The target was a sigma-70 family RNA polymerase sigma factor from Oligella, possibly a single domain of it. The site was mostly helical, with adjoining loops and a mixture of nonpolar and charged side chains. The binder was a nanobody of 113 residues, numbered here sequentially along the chain. Every structure and outcome below was computed, and none was measured.

Target sequence: MRNTYLDLRLSQWAEYHSKGYLPSIAERVFFGGDNELSRLEREAHRLTKVKRTAAAIESLNDEYKAIIYGRYLAKMTLKRIGEEIGLSSTTVSRRLSEAGYQIQTFFDTH

Starting nanobody: EVQLVESGGGVVQPGGSLRLSCVASRIIFSKNTMAWYRQTPGNQRDWLATINSRGIPFYADSVKGRFTVSRDNAKNTVYLQMNSLRPEDTALYYCRDFDNDYWGQGTLVTVSS

Backbone model:
């Protein structure tokens, strides 16, 4: 994935689904530097972004979803993903880019 | 209303095996990615495995090689076969409809040394 912003969004989505909350939220609570309302507003914005990313992933076909799950949730190499779904690593790389374009389109239209 | 019901938890000795089941109701099970998580006291839930609608699994590194997820779409059921169990596998195990964010109540697995 060459799009740094999209990679960040997908990584945050994966962290949420792996741990049940974002690490940055936990750090802010621990340090206690912000007022309660401002902190809660920032946390709500982060969760909203994760939920939008989840909706975009749900809009993908099954193959694109599998590639996203393998890459970001399971943290597999493209070669390993290809072994699991029966595609070459080159094909997986192309399909990952195609999925990225569809996710970005979802963000732009929803 | 959608319900996920886990079963198959219990007490087992280290090195033993258990098979967990999760029966889903009132969802289109054959099209959903299903997942297993576990939680120990005082910790967040940890993702263990997913299995997509076509039966393709993905595993967290911590359970790869010991746990196997599978599904039977005719029975609206997903399974977690757990082998070579260790005391650190003691936890409450949850089934989740990953796409729609439904959770079960959990089933307790205790691996006693």
């Amino acid at each position: 994935m060459r799009n740094t912003y999209l990679d960040l969004r997908l990584s945050q989505w994966a962290e949420y689904h792996s741990k049940g909350y974002l690490p940055s939220i936990a750090e802010r609570v621990f340090f206690g530097g912000d007022n309660e309302l401002s902190r809660l507003e920032r946390e709500a914005h982060r969760l909203t972004k994760v939920k939008r990313t989840a909706a975009a992933i749900e809009s993908l076909n099954d193959e694109y979803k599998a590639i996203i799950y393998g890459r970001y949730l399971a943290k597999m190499t493209l070669k390993r993903i290809g072994e699991e779904i029966g595609l070459s690593s080159t094909t997986v790389s192309r399909r990952l880019s195609e999925a990225g374009y569809q996710i970005q389109t979802f963000f732009d239209t929803h | 209303e959608v319900q996920l019901v886990e079963s198959g938890g219990g007490v087992v000795q280290p090195g033993g095996s258990l098979r967990l089941s999760c029966v889903a109701s009132r969802i289109i099970f054959s099209k959903n990615t299903m997942a297993w998580y576990r939680q120990t006291p005082g910790n967040q839930r940890d993702w263990l495995a997913t299995i997509n609608s076509r039966g393709i699994p993905f595993y967290a590194d911590s359970v790869k090689g010991r746990f196997t997820v599978s599904r039977d779409n005719a029975k609206n059921t997903v399974y977690l076969q757990m082998n070579s169990l260790r005391p650190e596998d003691t936890a409450l195990y949850y089934c989740r409809d990953f796409d729609n964010d439904y959770w079960g109540q959990g089933t307790l697995v205790t691996v006693s040394s």

In the starting model, the binder's F98 in CDR3 lay against the target's W13, H17, Y69 and L73, while F58 in CDR2 covered target residues A66, Y69, G70, A74 and M76. The nanobody's framework met the target from H17 to K19. This design was the first parent, the best so far against which a round was judged.

The first round introduced Y59F in CDR2 and F98R in CDR3, and binding was predicted to weaken. The variant could not be placed reliably on the target. The binder's Y59 had only grazed the target's A74, whereas F98 had occupied a largely nonpolar patch. A charge would plausibly be unwelcome there, but the two replacements were not separated.

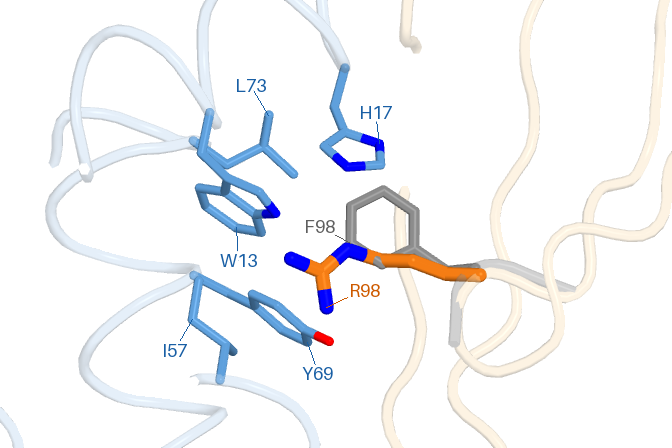
F98R laid onto the parent's pose near target W13, H17, Y69 and L73, with the old side chain gray, the new one orange and target residues blue. Each close-up shows one of several predicted models, with close polar atoms joined by dashes; the description keeps to bonds found in a majority of the models.

Next, N52T in CDR2 with D99R in CDR3 was expected to raise affinity. Where N52 had only brushed the target's A66, threonine hydrogen-bonded to the target's D62 and rested against A66 and Y69, using both its polar and nonpolar character. D99R gave up a salt bridge to the target's K65 and a hydrogen bond to Y69, and traded a like-charge neighbor, E58, for another, K65. The contacts made T52 the likelier contributor, without proving it. Both replacements entered the parent.

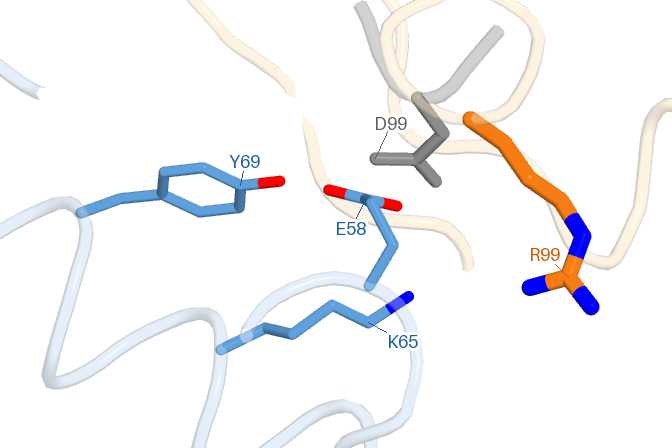
D99R beside the target's E58, K65 and Y69.

The third round paired I56V in CDR2 with F98M and was expected to weaken the complex. Valine still reached the target's I85 but not A66, and methionine kept the target's H17 and Y69 but missed L73. The binder's T52 also lost its hydrogen bond to D62, so the damage seemed to spread beyond the edited positions.

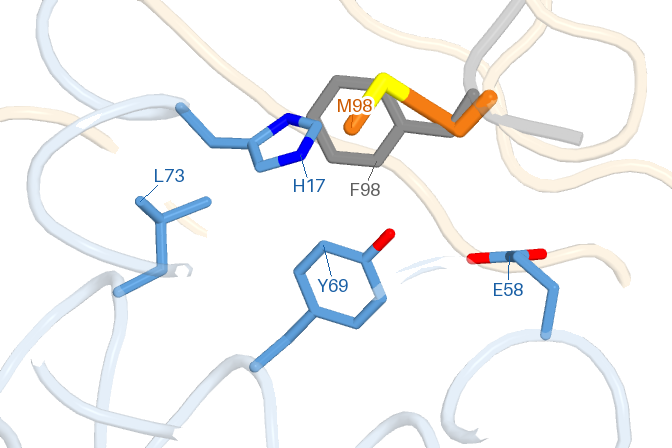
F98M among the target's H17, E58, Y69 and L73.

The mutant with T33P in CDR1 and F98Y was predicted to bind less avidly than the parent. Both original residues had touched the target's Y69, and the variant yielded no trustworthy complex. Proline could have distorted the loop, or the added hydroxyl could have crowded the patch.

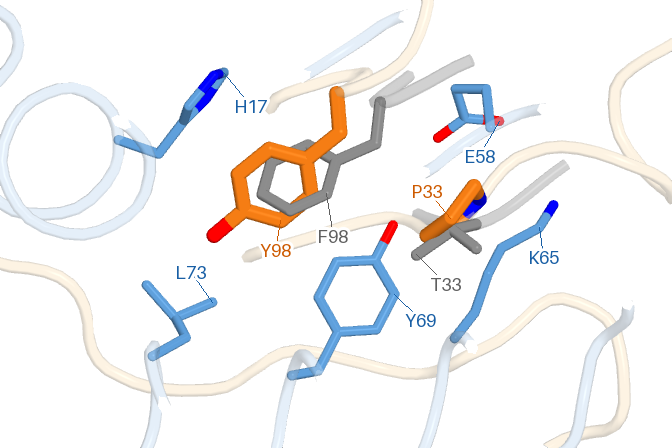
F98Y and T33P with the target's H17, E58, K65, Y69 and L73.

The computed effect of F98H with R99L was about neutral. Histidine lost the target's L73 but stayed against H17 and Y69, and hydrogen-bonded to the latter. Leucine removed the like charge near the target's K65 and leaned on A55 and E58. Gains and losses may have canceled, and the parent was kept.

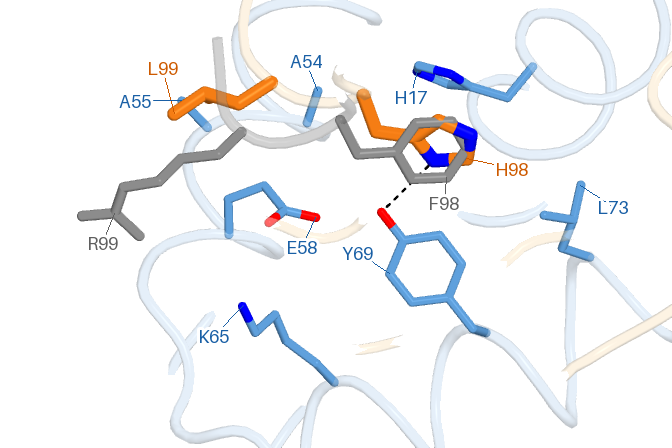
F98H and R99L near the target's H17, A55, E58, K65, Y69 and L73.

When F98L was introduced alone, binding was predicted to weaken. Phenylalanine had spanned the target's H17, Y69 and L73, but with leucine no dependable pose emerged. Hydrophobicity alone was apparently insufficient, and a flat ring probably suited those neighbors better.

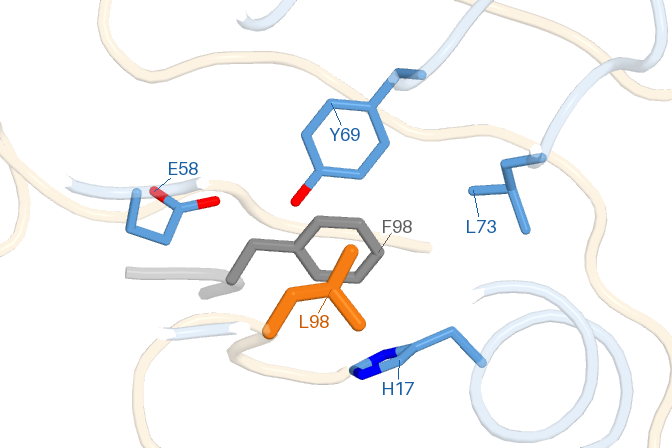
F98L beside the target's H17, E58, Y69 and L73.

Y59F, this time with D101S in CDR3, was expected to lower affinity greatly. The binder's Y59 and D101 had merely skimmed the target's A74 and Y21, respectively, yet the variant found no convincing position. Such light contacts did not explain the loss.

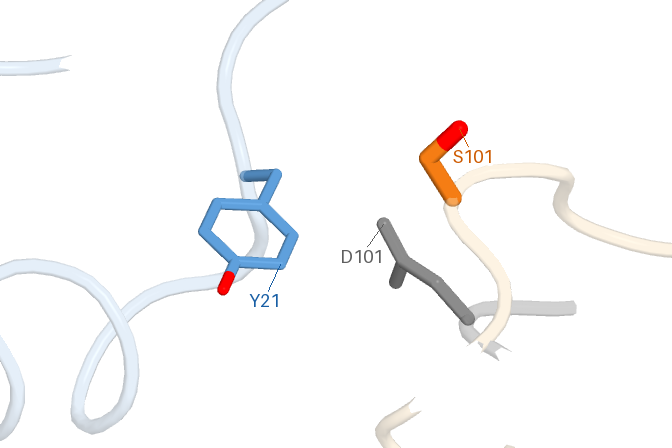
D101S laid onto the parent's pose near the target's Y21.

In the eighth round, K31I in CDR1 with R54K in CDR2 was expected to strengthen the complex greatly. I31 made a backbone hydrogen bond to the target's K65, which the old lysine had only approached, and removing a positive charge there may have helped. K54 retained arginine's contact with the target's D62 and added a backbone hydrogen bond. The binder's R99 also gained a hydrogen bond to the backbone of the target's E58. Neither replacement could claim the credit alone, and both were carried forward.

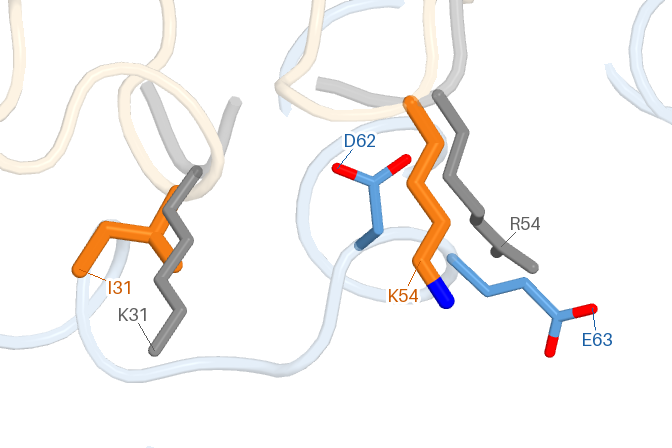
R54K and K31I with the target's D62 and E63.

The R96K mutant, altered in CDR3, was predicted to bind far less avidly than this new parent. Arginine had lightly touched the target's H17 and G20, lysine reached only H17, and the bond from the binder's R99 to the target's E58 disappeared. Since the charge was conserved, arginine's shape or hydrogen bonding may have been supporting the loop.

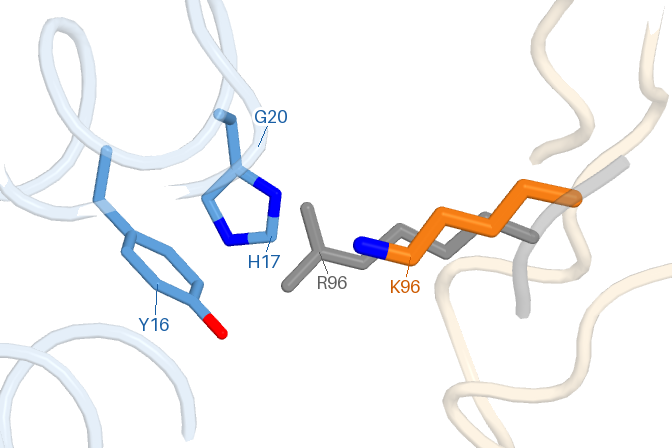
R96K near the target's Y16, H17 and G20.

The computed effect of K54S with P57T, both in CDR2, was a large reduction in binding. Serine kept the backbone bond to the target's D62 and added another hydrogen bond, but lost lysine's packing and its positive charge near that acid. T57 just reached the target's E84, where proline had made no lasting contact. Losing proline's rigidity could also have mattered.

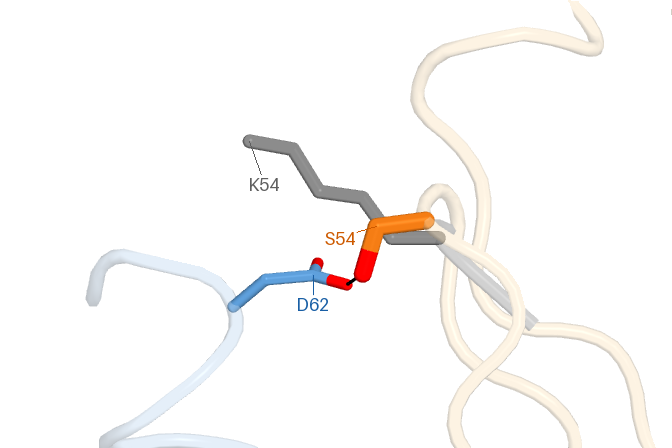
K54S beside the target's D62.

With R96P introduced, binding was predicted to weaken sharply. Proline gave up arginine's light contact with the target's H17 and G20. The binder's F98 shifted off L73 toward E58, while its T33 and K54 lost hydrogen bonds to the target's Y69 and D62. As with lysine, the changes elsewhere suggested a structural role for R96.

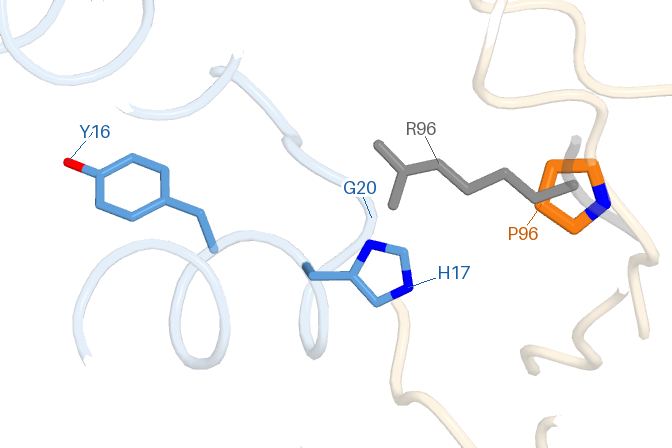
R96P near the target's Y16, H17 and G20.

Y59V was expected to lower affinity. It exchanged a glancing contact with the target's A74 for one with M76. The binder's K64 gained a salt bridge to the target's E84, but F58 came away from Y69. Tyrosine may have helped position its neighbor, and both earlier variants carrying Y59F had also been predicted to bind less well.

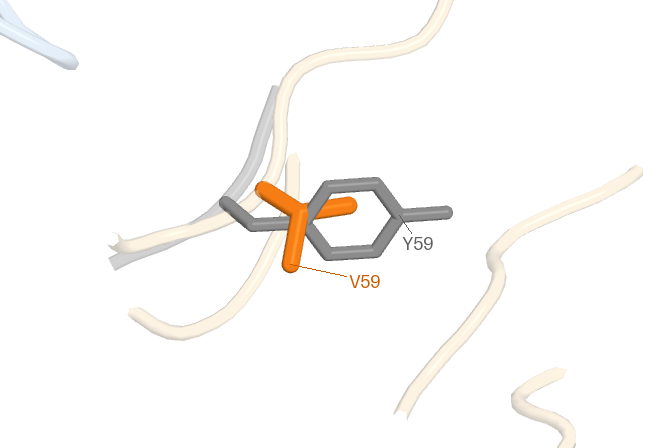
Y59V, with no target residue close enough to be drawn.

I56V, now on its own, was expected to leave the complex about unchanged. Valine reached the target's A66 and I85 just as isoleucine had, so the extra carbon seemed dispensable. This pointed toward F98M as the problem in the third round, although that parent was different. Isoleucine was retained.

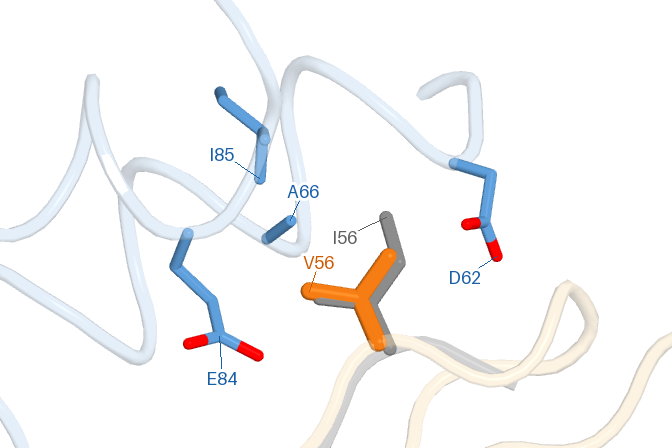
I56V among the target's D62, A66, E84 and I85.

The mutant with K54G and I56P was predicted to bind far less avidly than the parent. Proline still met the target's A66 and I85, while glycine kept only the backbone bond to D62. The binder's T52 and S53 each lost a hydrogen bond to that aspartate. Either replacement could have altered the backbone enough to loosen CDR2's grip.

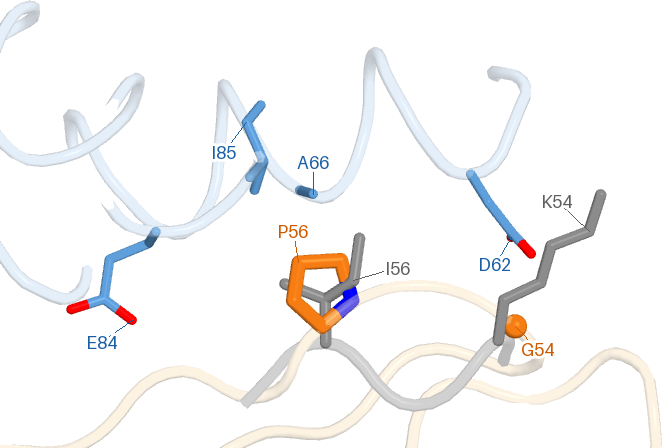
I56P and K54G with the target's D62, A66, E84 and I85.

The computed effect of F58V was an improvement. Valine kept the target's A66 and Y69 while giving up G70, A74 and M76. The binder's I56 moved from I85 toward D62, and its K64 formed a salt bridge with the target's E84. The smaller side chain may have let the binder settle more favorably, despite covering less surface. This variant became the parent.

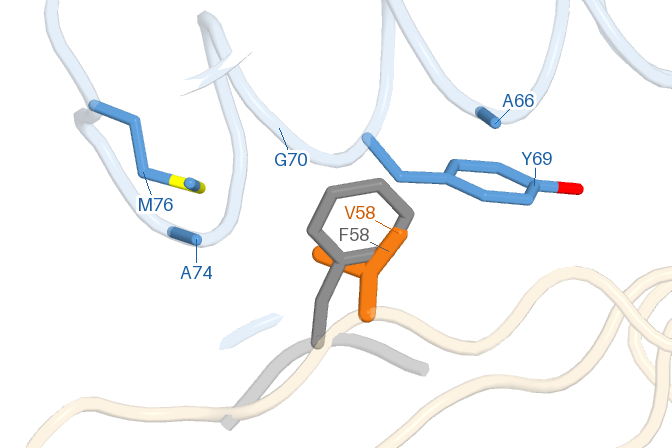
F58V against the target's A66, Y69, G70, A74 and M76.

When V58N was introduced, binding was predicted to weaken greatly. Asparagine stayed against the target's Y69 and hydrogen-bonded to the backbone of A66 and G70, but the binder's T33 and R99 lost their bonds to the target's E58. Helical backbone already has hydrogen-bond partners, so the new bonds may not have repaid the cost of burying an amide.

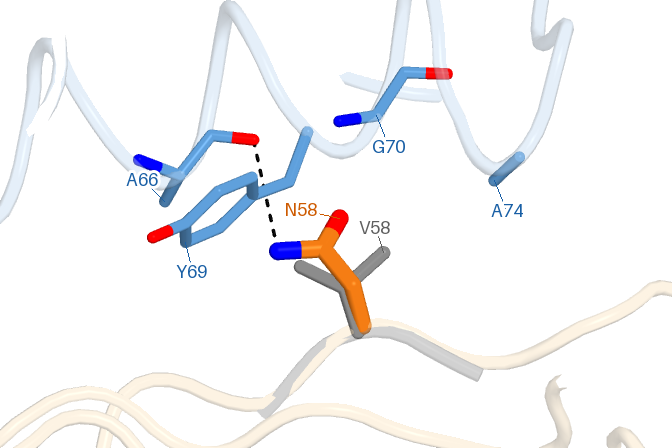
V58N beside the target's A66, Y69, G70 and A74.

The best design overall therefore carried K31I, N52T, R54K, F58V and D99R. It was predicted to bind far better than the starting nanobody, with a confidently modelled interface.

Final nanobody: EVQLVESGGGVVQPGGSLRLSCVASRIIFSINTMAWYRQTPGNQRDWLATITSKGIPVYADSVKGRFTVSRDNAKNTVYLQMNSLRPEDTALYYCRDFRNDYWGQGTLVTVSS

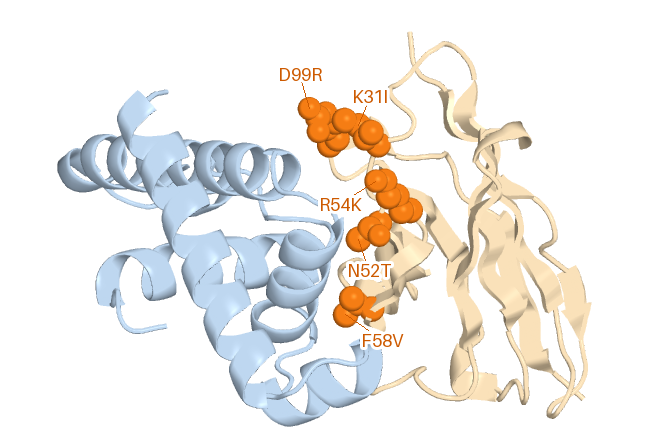
The final complex, with the target pale blue, the binder pale orange and side chains that differ from the start as orange spheres.

The predictions favored a binder that surrounded the target's Y69 with T33, T50, T52, V58 and F98, and held the target's D62 through hydrogen bonds from T52, S53 and K54. Position 98 suited phenylalanine, which also reached H17 and L73, though histidine was tolerated alongside R99L. Position 58 preferred a small nonpolar side chain, and 56 accepted isoleucine or valine. I31 with K54, and R99 with T52, were favored as pairs. The framework's Y37 and W47 engaged the target's H17 and S18, while the binder's D46, D61 and K64 formed salt bridges with the target's K19, R80 and E84.

The predictions argued against replacing the binder's R96 or Y59, however slight their contacts, and against asparagine at 58 or a nonaromatic residue at 98. Less certainly, because these came in pairs, they disfavored shortening K54 or putting proline at 33 or 56.